Changing a minibinder against CheW

The target is the chemotaxis protein CheW from Gammaproteobacteria.

Target sequence: MMSEVNAYQALVELATRGETISIDLPSLDDTPTHWAGLGFNLLGQRFVSPMDEVAELMRMPQATRVPGVKDFVVGVGNVRGRLMAILDLDVYFGQASNRPRAQRRVLAYELEDRYMGFIIDESLGMQHFPSDTFEEDAGEVADMFMPFLRGSYRVAGIQWPVLSLEALAQDPNFETLAVAA

Starting binder: MDELEDDLYEGLEEAKNNPEDLRRYIRVLERLLRRARRKAENEEERERIQVIEFYLRKGIEILRRMEAR

Co-folded model of the target and the binder:
Amino acid sequence: MMSEVNAYQALVELATRGETISIDLPSLDDTPTHWAGLGFNLLGQRFVSPMDEVAELMRMPQATRVPGVKDFVVGVGNVRGRLMAILDLDVYFGQASNRPRAQRRVLAYELEDRYMGFIIDESLGMQHFPSDTFEEDAGEVADMFMPFLRGSYRVAGIQWPVLSLEALAQDPNFETLAVAA
Amino acid sequence: MDELEDDLYEGLEEAKNNPEDLRRYIRVLERLLRRARRKAENEEERERIQVIEFYLRKGIEILRRMEAR
Repeated sequence: MMSEVNAYQALVELATRGETISIDLPSLDDTPTHWAGLGFNLLGQRFVSPMDEVAELMRMPQATRVPGVKDFVVGVGNVRGRLMAILDLDVYFGQASNRPRAQRRVLAYELEDRYMGFIIDESLGMQHFPSDTFEEDAGEVADMFMPFLRGSYRVAGIQWPVLSLEALAQDPNFETLAVAA
Repeated sequence: MDELEDDLYEGLEEAKNNPEDLRRYIRVLERLLRRARRKAENEEERERIQVIEFYLRKGIEILRRMEAR
């Protein structure tokens, strides 16, 4: 199989179309003083999730409904030949979103044999925080999120609660997606 | 599936075990990001920027770990 060059070559062509370019790469040997995560909105709350827990930031895949599952389970999507459970966090936390699911982004979580996509309301992109702004207290956040919070970071006076996708994935409600008999 | 998102994902998977490949991948993404920022006029283009930034950061963090050992 494979020349793996197809994906990389597609990116190169997109990056260099019609230009003669030298590309300079900055040094990567800095001692880390910042923490980075993926920012997003969910039910009117701002969160950031650790980069290590987000495998992909993607558009909503086509999902096939599955009977006998909990109401927050949208279905199963085929993502590059792998099956992803598609989970609607708005529904899980008890509210409806005004935004159509097709327009919302999905944060993929992957560990061992678990491949899950969490639908969020809006991606806020990569967020960077000074590491020393970490606090155990996540601030003013609705109680329903508390089991999944892992502190907070602060930048420019704004507190960002850390929402752990791993904690969500390990919660018993997400471990068993079928409706109990 | 968005073709760009698939290429970004697969490109990283192809490059992530070889520091030189990963450096090339990072360079290409930095250029893609520059071009995308010049053209950003709507929500789709803004979302493209976010996805490129995401994979760029993942690539940089993987490279940092490989070279810190």

All structures and binding outcomes here are computed predictions, and none has been measured.

The first mutant is L32F. Leu32, on the binder's second helix, rests against the target's helical residues Leu11, Leu14 and Ala15. The change is predicted to destabilize the complex. Phe32 keeps only Leu11, the binder shifts, and its Asp7, Leu8 and Arg24 lose contacts with the same helix. The ring probably fits this spot less well than leucine. The starting binder remains the working design.

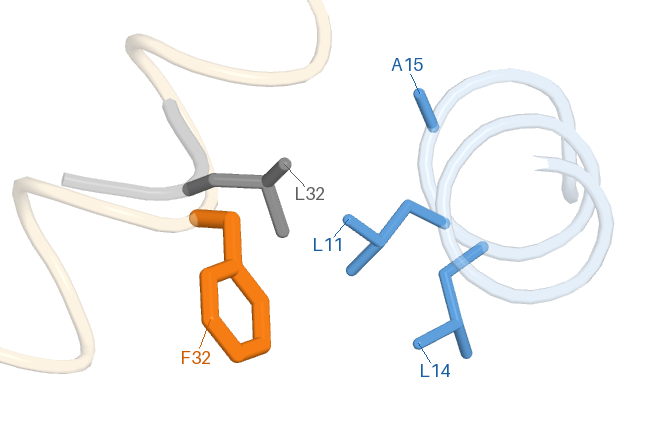
L32F beside the target's Leu11, Leu14 and Ala15, with the old side chain gray, the new one orange and target residues blue. In every panel, a dashed line is a polar contact in that particular model; the text goes by what most predictions agree on, which may be fewer bonds.

The next mutant combines M1S, D2E and R31Q. In the binder, Met1 has no steady contact, Asp2 forms a salt bridge with target Arg59, and Arg31 lies across target Ala15, Thr16, Ile21 and Ile23, bonding to the Ala15 backbone and pairing with Glu19. The result is a predicted gain, and this becomes the working design. Ser1 and Glu2 only graze Arg59, while Gln31 keeps just Ala15. These sparser contacts do not explain the gain, and no single change can be credited.

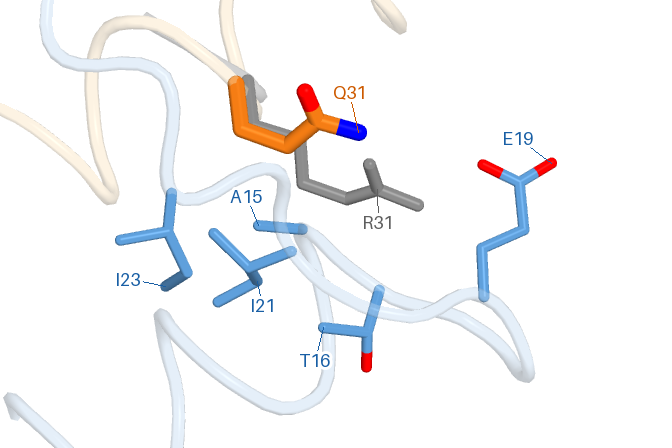
R31Q with the target's Ala15, Thr16, Glu19, Ile21 and Ile23.

Y9W, E14N and R48Y follow. Binder Tyr9 lies against target Glu56 and Arg80, Glu14 brushes target Asn6, Ala7 and Tyr8, and Arg48 has no steady partner. A predicted loss rules out the set. Trp9 keeps the tyrosine's partners, Asn14 loses contact and Tyr48 grazes target Glu4. The binder also moves, which may be the real cost: its Glu5 loses a hydrogen bond to the Arg59 backbone, and its Asp7 leaves Ala7 and Leu11.

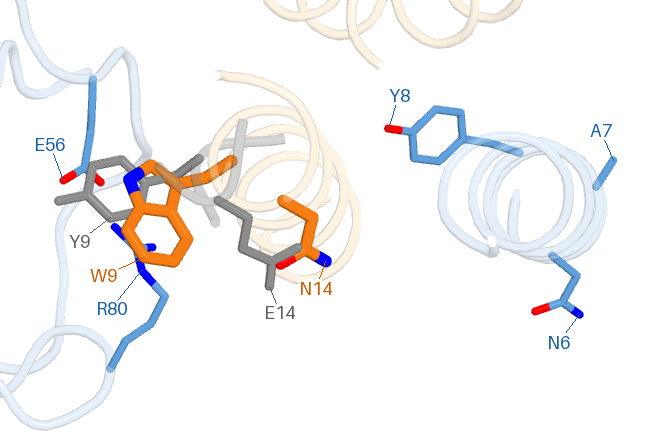
Y9W and E14N with the target's Asn6, Ala7, Tyr8, Glu56 and Arg80.

Another mutant carries E5K, Y25F and E44P. Besides its backbone bond to Arg59, Glu5 on the binder's first helix forms salt bridges with target Arg59 and Arg105. Binder Tyr25 touches target Leu11, and Glu44 just reaches Arg59. The changes are predicted to destabilize the complex severely and are dropped. Phe25 keeps Leu11, but Lys5 makes only glancing contacts and Pro44 none that last. A positive charge among arginines is a likely liability, though proline may also disturb the third helix.

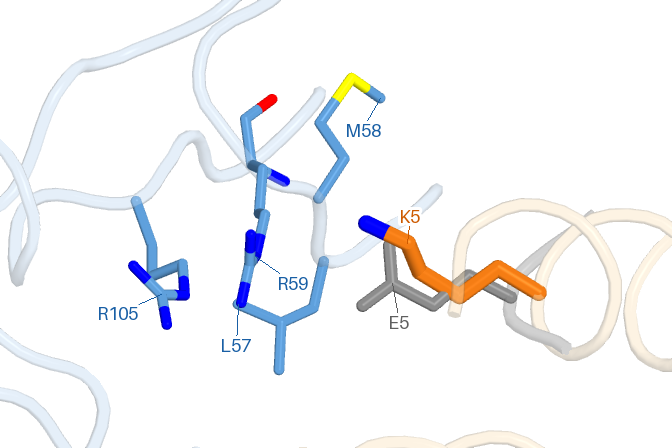
E5K with the target's Leu57, Met58, Arg59 and Arg105.

Next come R27G, R35Q and R57E. Binder Arg27 leans on target Leu25, and Arg57 on Met51 and Met126. Binder Arg35 bonds to the target's Ala15 backbone and pairs with Glu19, but also sits near the positive Arg17. This mutant is predicted to stabilize the complex and becomes the working design. Gly27 makes only faint contacts, Gln35 keeps the Ala15 bond, and Glu57 keeps Met126 while adding a hydrogen bond to target His128. That bond and relief of repulsion from Arg17 could both contribute.

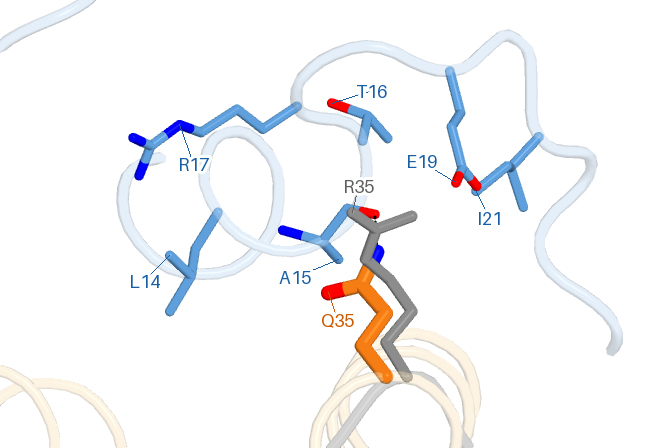
R35Q with the target's Leu14, Ala15, Thr16, Arg17, Glu19 and Ile21.

E5W, E47D and Q50N are then tried together. Binder Glu5 touches target Met58 and engages Arg59 and Arg105, Glu47 pairs with Arg59, and Gln50 bonds to the backbone and side chain of target Ser123. Predicted binding is about the same, so the working design stands. Trp5 spreads over Leu57, Met58 and both arginines, Asp47 pairs with Arg105, and Asn50 retains the backbone bond. The broad ring may make up for the lost polar interactions.

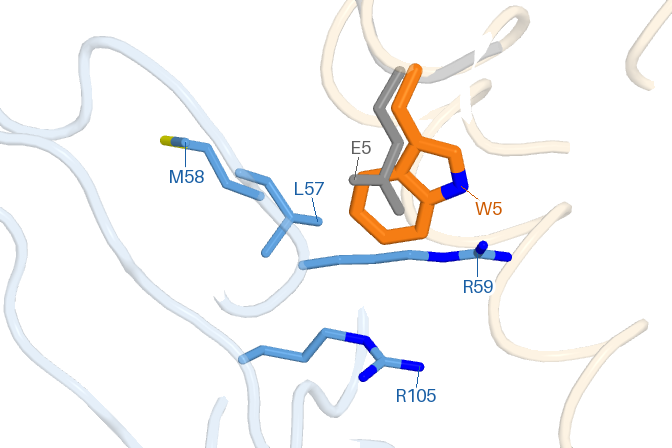
E5W with the target's Leu57, Met58, Arg59 and Arg105.

E47F, on its own, replaces the third-helix glutamate that pairs with target Arg59. It brings a predicted gain and joins the working design. Phe47 covers target Leu57, Met58, Arg59, Arg105 and Ser123, although binder Glu5 loses its salt bridge to Arg105. An aromatic ring can bury nonpolar surface and lie against arginine side chains, which here seems worth more than the lost charge pairs.

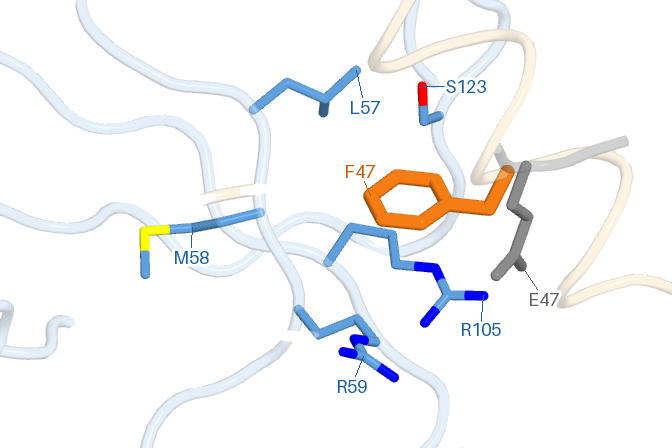
E47F with the target's Leu57, Met58, Arg59, Arg105 and Ser123.

D7E lengthens a binder side chain that touches target Ala7 and Leu11. The prediction hardly moves, and Asp7 stays. Glu7 also reaches Ala10, and binder Glu14 gains backbone bonds to target Ala7 and Tyr8, but these additions apparently count for little.

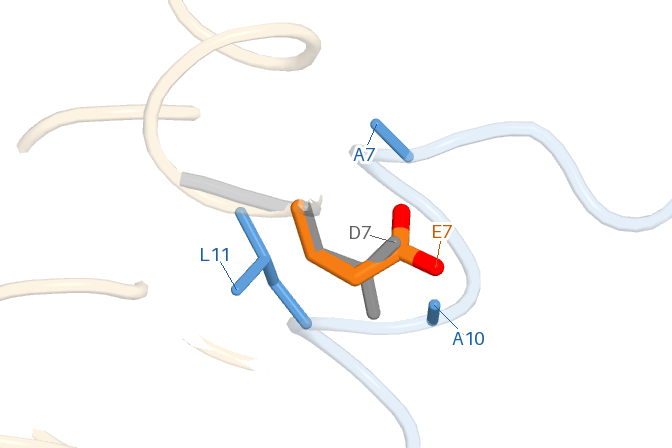
D7E with the target's Ala7, Ala10 and Leu11.

The next mutant has D6E, F47I and E61W. Binder Asp6 pairs with target Arg80, Phe47 covers the patch around Arg59, and Glu61 touches target Met51. The outcome is a predicted loss, and none is kept. Glu6 preserves the salt bridge and Trp61 adds target Asp52, but Ile47 merely grazes Arg105, and binder Glu5 loses its backbone bond. Isoleucine probably cannot span the surface the ring covers, though the other changes may share the blame.

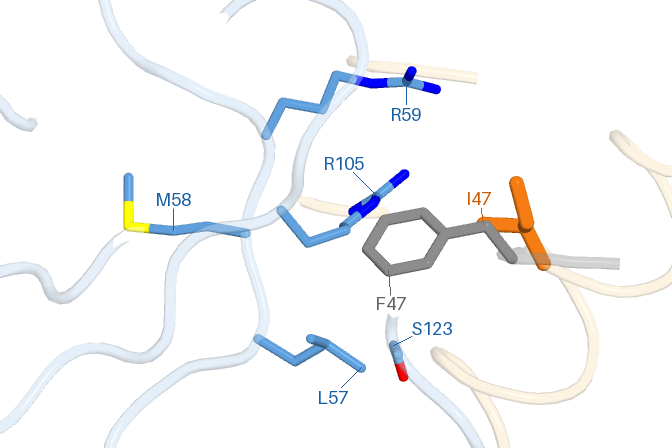
F47I with the target's Leu57, Met58, Arg59, Arg105 and Ser123.

D7Y, Y25P and L63I alter all three binder helices. Asp7 and Tyr25 both meet target Leu11, while Leu63 touches target Leu28. A large predicted loss leaves the working design as it is. Ile63 keeps its partner, but Tyr7 and Pro25 both leave Leu11, and the binder is displaced. Proline inside the second helix is a plausible cause, as is the extra bulk at position 7.

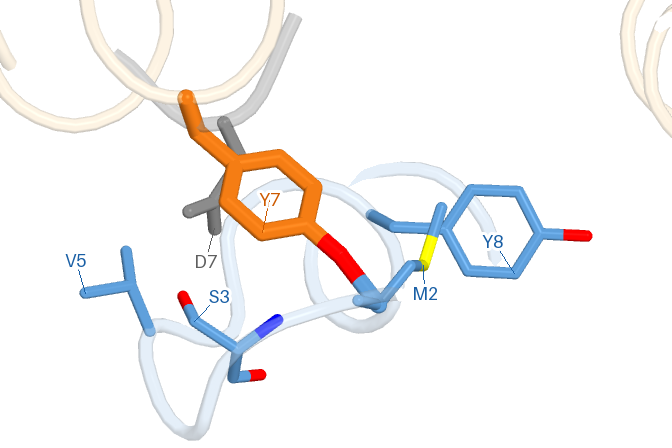
D7Y with the target's Met2, Ser3, Val5 and Tyr8, the old binder overlaid on the new pose.

E67R reverses a charge near the binder's end, where Glu67 lightly touches target Leu28. Predicted binding is essentially unchanged, and the change is not adopted. Arg67 lies more fully against Leu28, but this edge of the interface seems indifferent to the swap.

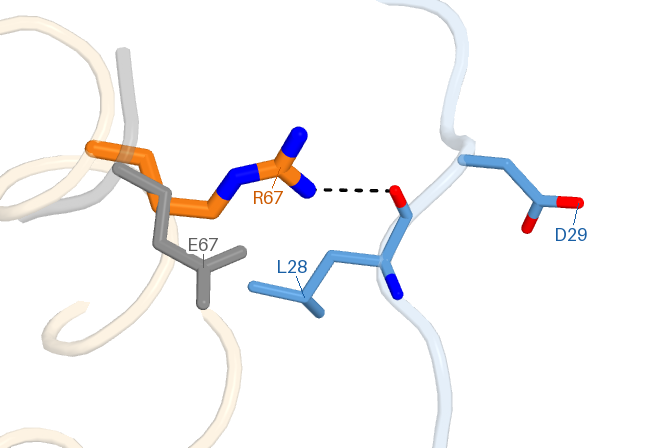
E67R with the target's Leu28 and Asp29.

E30V, K39Y and E53L replace charged binder residues with more hydrophobic ones. Glu30 skims target Pro26, Glu53 skims Met126, and Lys39 has no steady contact. The mutant is predicted to destabilize the complex greatly and is discarded. None of the new side chains finds a lasting partner, the binder shifts, and its Glu5 loses its hold on Met58 and Arg59. The small contacts lost at the changed sites do not explain so large an effect.

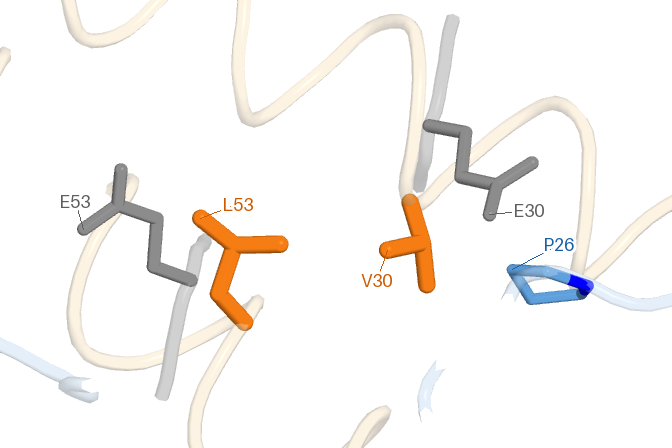
E30V and E53L with the target's Pro26.

D6Q, R24M and Q50L come next. Binder Asp6 pairs with target Arg80, Arg24 rests on target Tyr8, and Gln50 bonds to Ser123. Together they give a predicted loss and are set aside. All stay beside their partners, but Gln6 cannot form the salt bridge and Leu50 makes neither hydrogen bond. Losing these polar links is the likely cost.

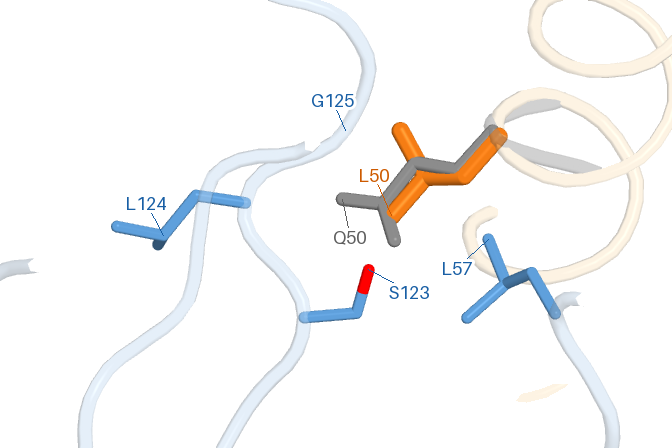
Q50L with the target's Leu57, Ser123, Leu124 and Gly125.

Another mutant combines E10W, E14H and F47H. Binder Glu10 touches target Arg80, Glu14 brushes the region around target Ala7, and Phe47 covers its patch from Leu57 to Ser123. These changes are predicted to destabilize the complex, so the working design holds. Trp10 and His14 both reach target Glu4. His47 hydrogen-bonds to Arg59 and Arg105 but gives up Leu57 and Ser123. A smaller, polar ring may suit this surface less well, although that change is not tested alone.

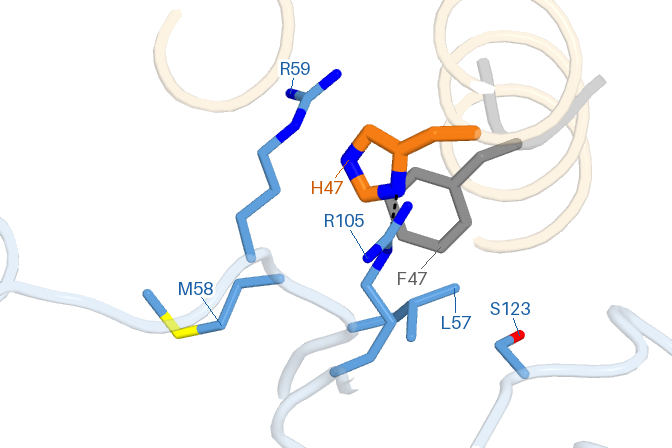
F47H with the target's Leu57, Met58, Arg59, Arg105 and Ser123.

Y9W returns, now with V28F and E44Q. Binder Tyr9 meets target Glu56 and Arg80, Val28 sits against target Tyr8, Leu11 and Val12, and Glu44 pairs with Arg105. There is no clear predicted gain or loss, and the mutant is not carried forward. Trp9 keeps the same partners, Phe28 has no steady contact, Gln44 loses the salt bridge, and the binder shifts. The contacts do not explain why this costs so little.

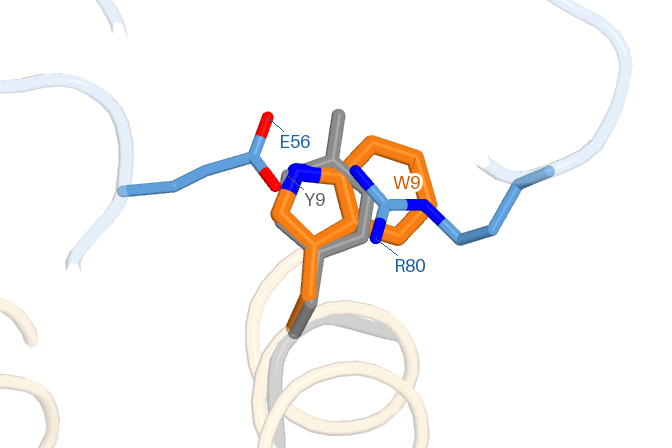
Y9W with the target's Glu56 and Arg80, the old binder overlaid on the new pose.

The best design carries M1S, D2E, R27G, R31Q, R35Q, E47F and R57E. It is predicted to bind far better than the starting binder, with a confidently modelled interface.

Final binder: SEELEDDLYEGLEEAKNNPEDLRRYIGVLEQLLRQARRKAENEEERFRIQVIEFYLEKGIEILRRMEAR

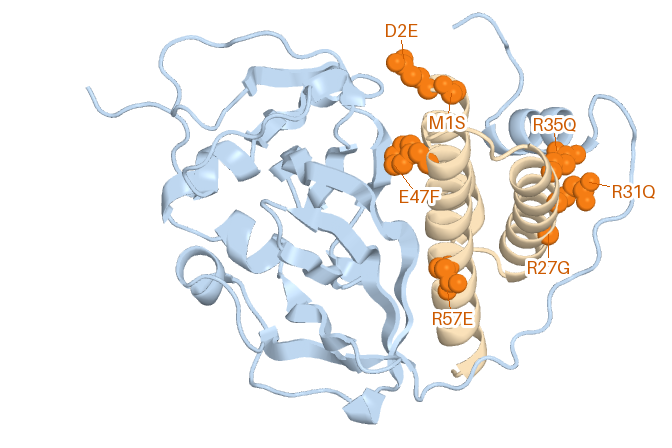
The whole final complex, with the target pale blue, the binder pale orange and side chains that differ from the start as orange spheres.

Against CheW, the predictions favor aromatic cover for the target's strands. Binder Phe47, the one gain traced to a single change, lies over Leu57, Met58 and the neighboring arginines, while Phe54, never varied, covers Val54 through Leu57 and Met126. Polar binder residues surround them: Glu5 pairs with target Arg59, Asp6 with Arg80, Gln50 bonds to Ser123 and Glu57 to His128. On the target helix bearing Leu11 and Ala15, the favored design places Leu8, Tyr25, Val28 and Leu32, with neutral glutamines at 31 and 35.

The predictions disfavor phenylalanine at binder position 32. Less certainly, since these changes come in groups, they argue against lysine at 5, isoleucine or histidine at 47, removing the polar links at 6 and 50, proline within helices, and hydrophobic side chains that find no partner on the target.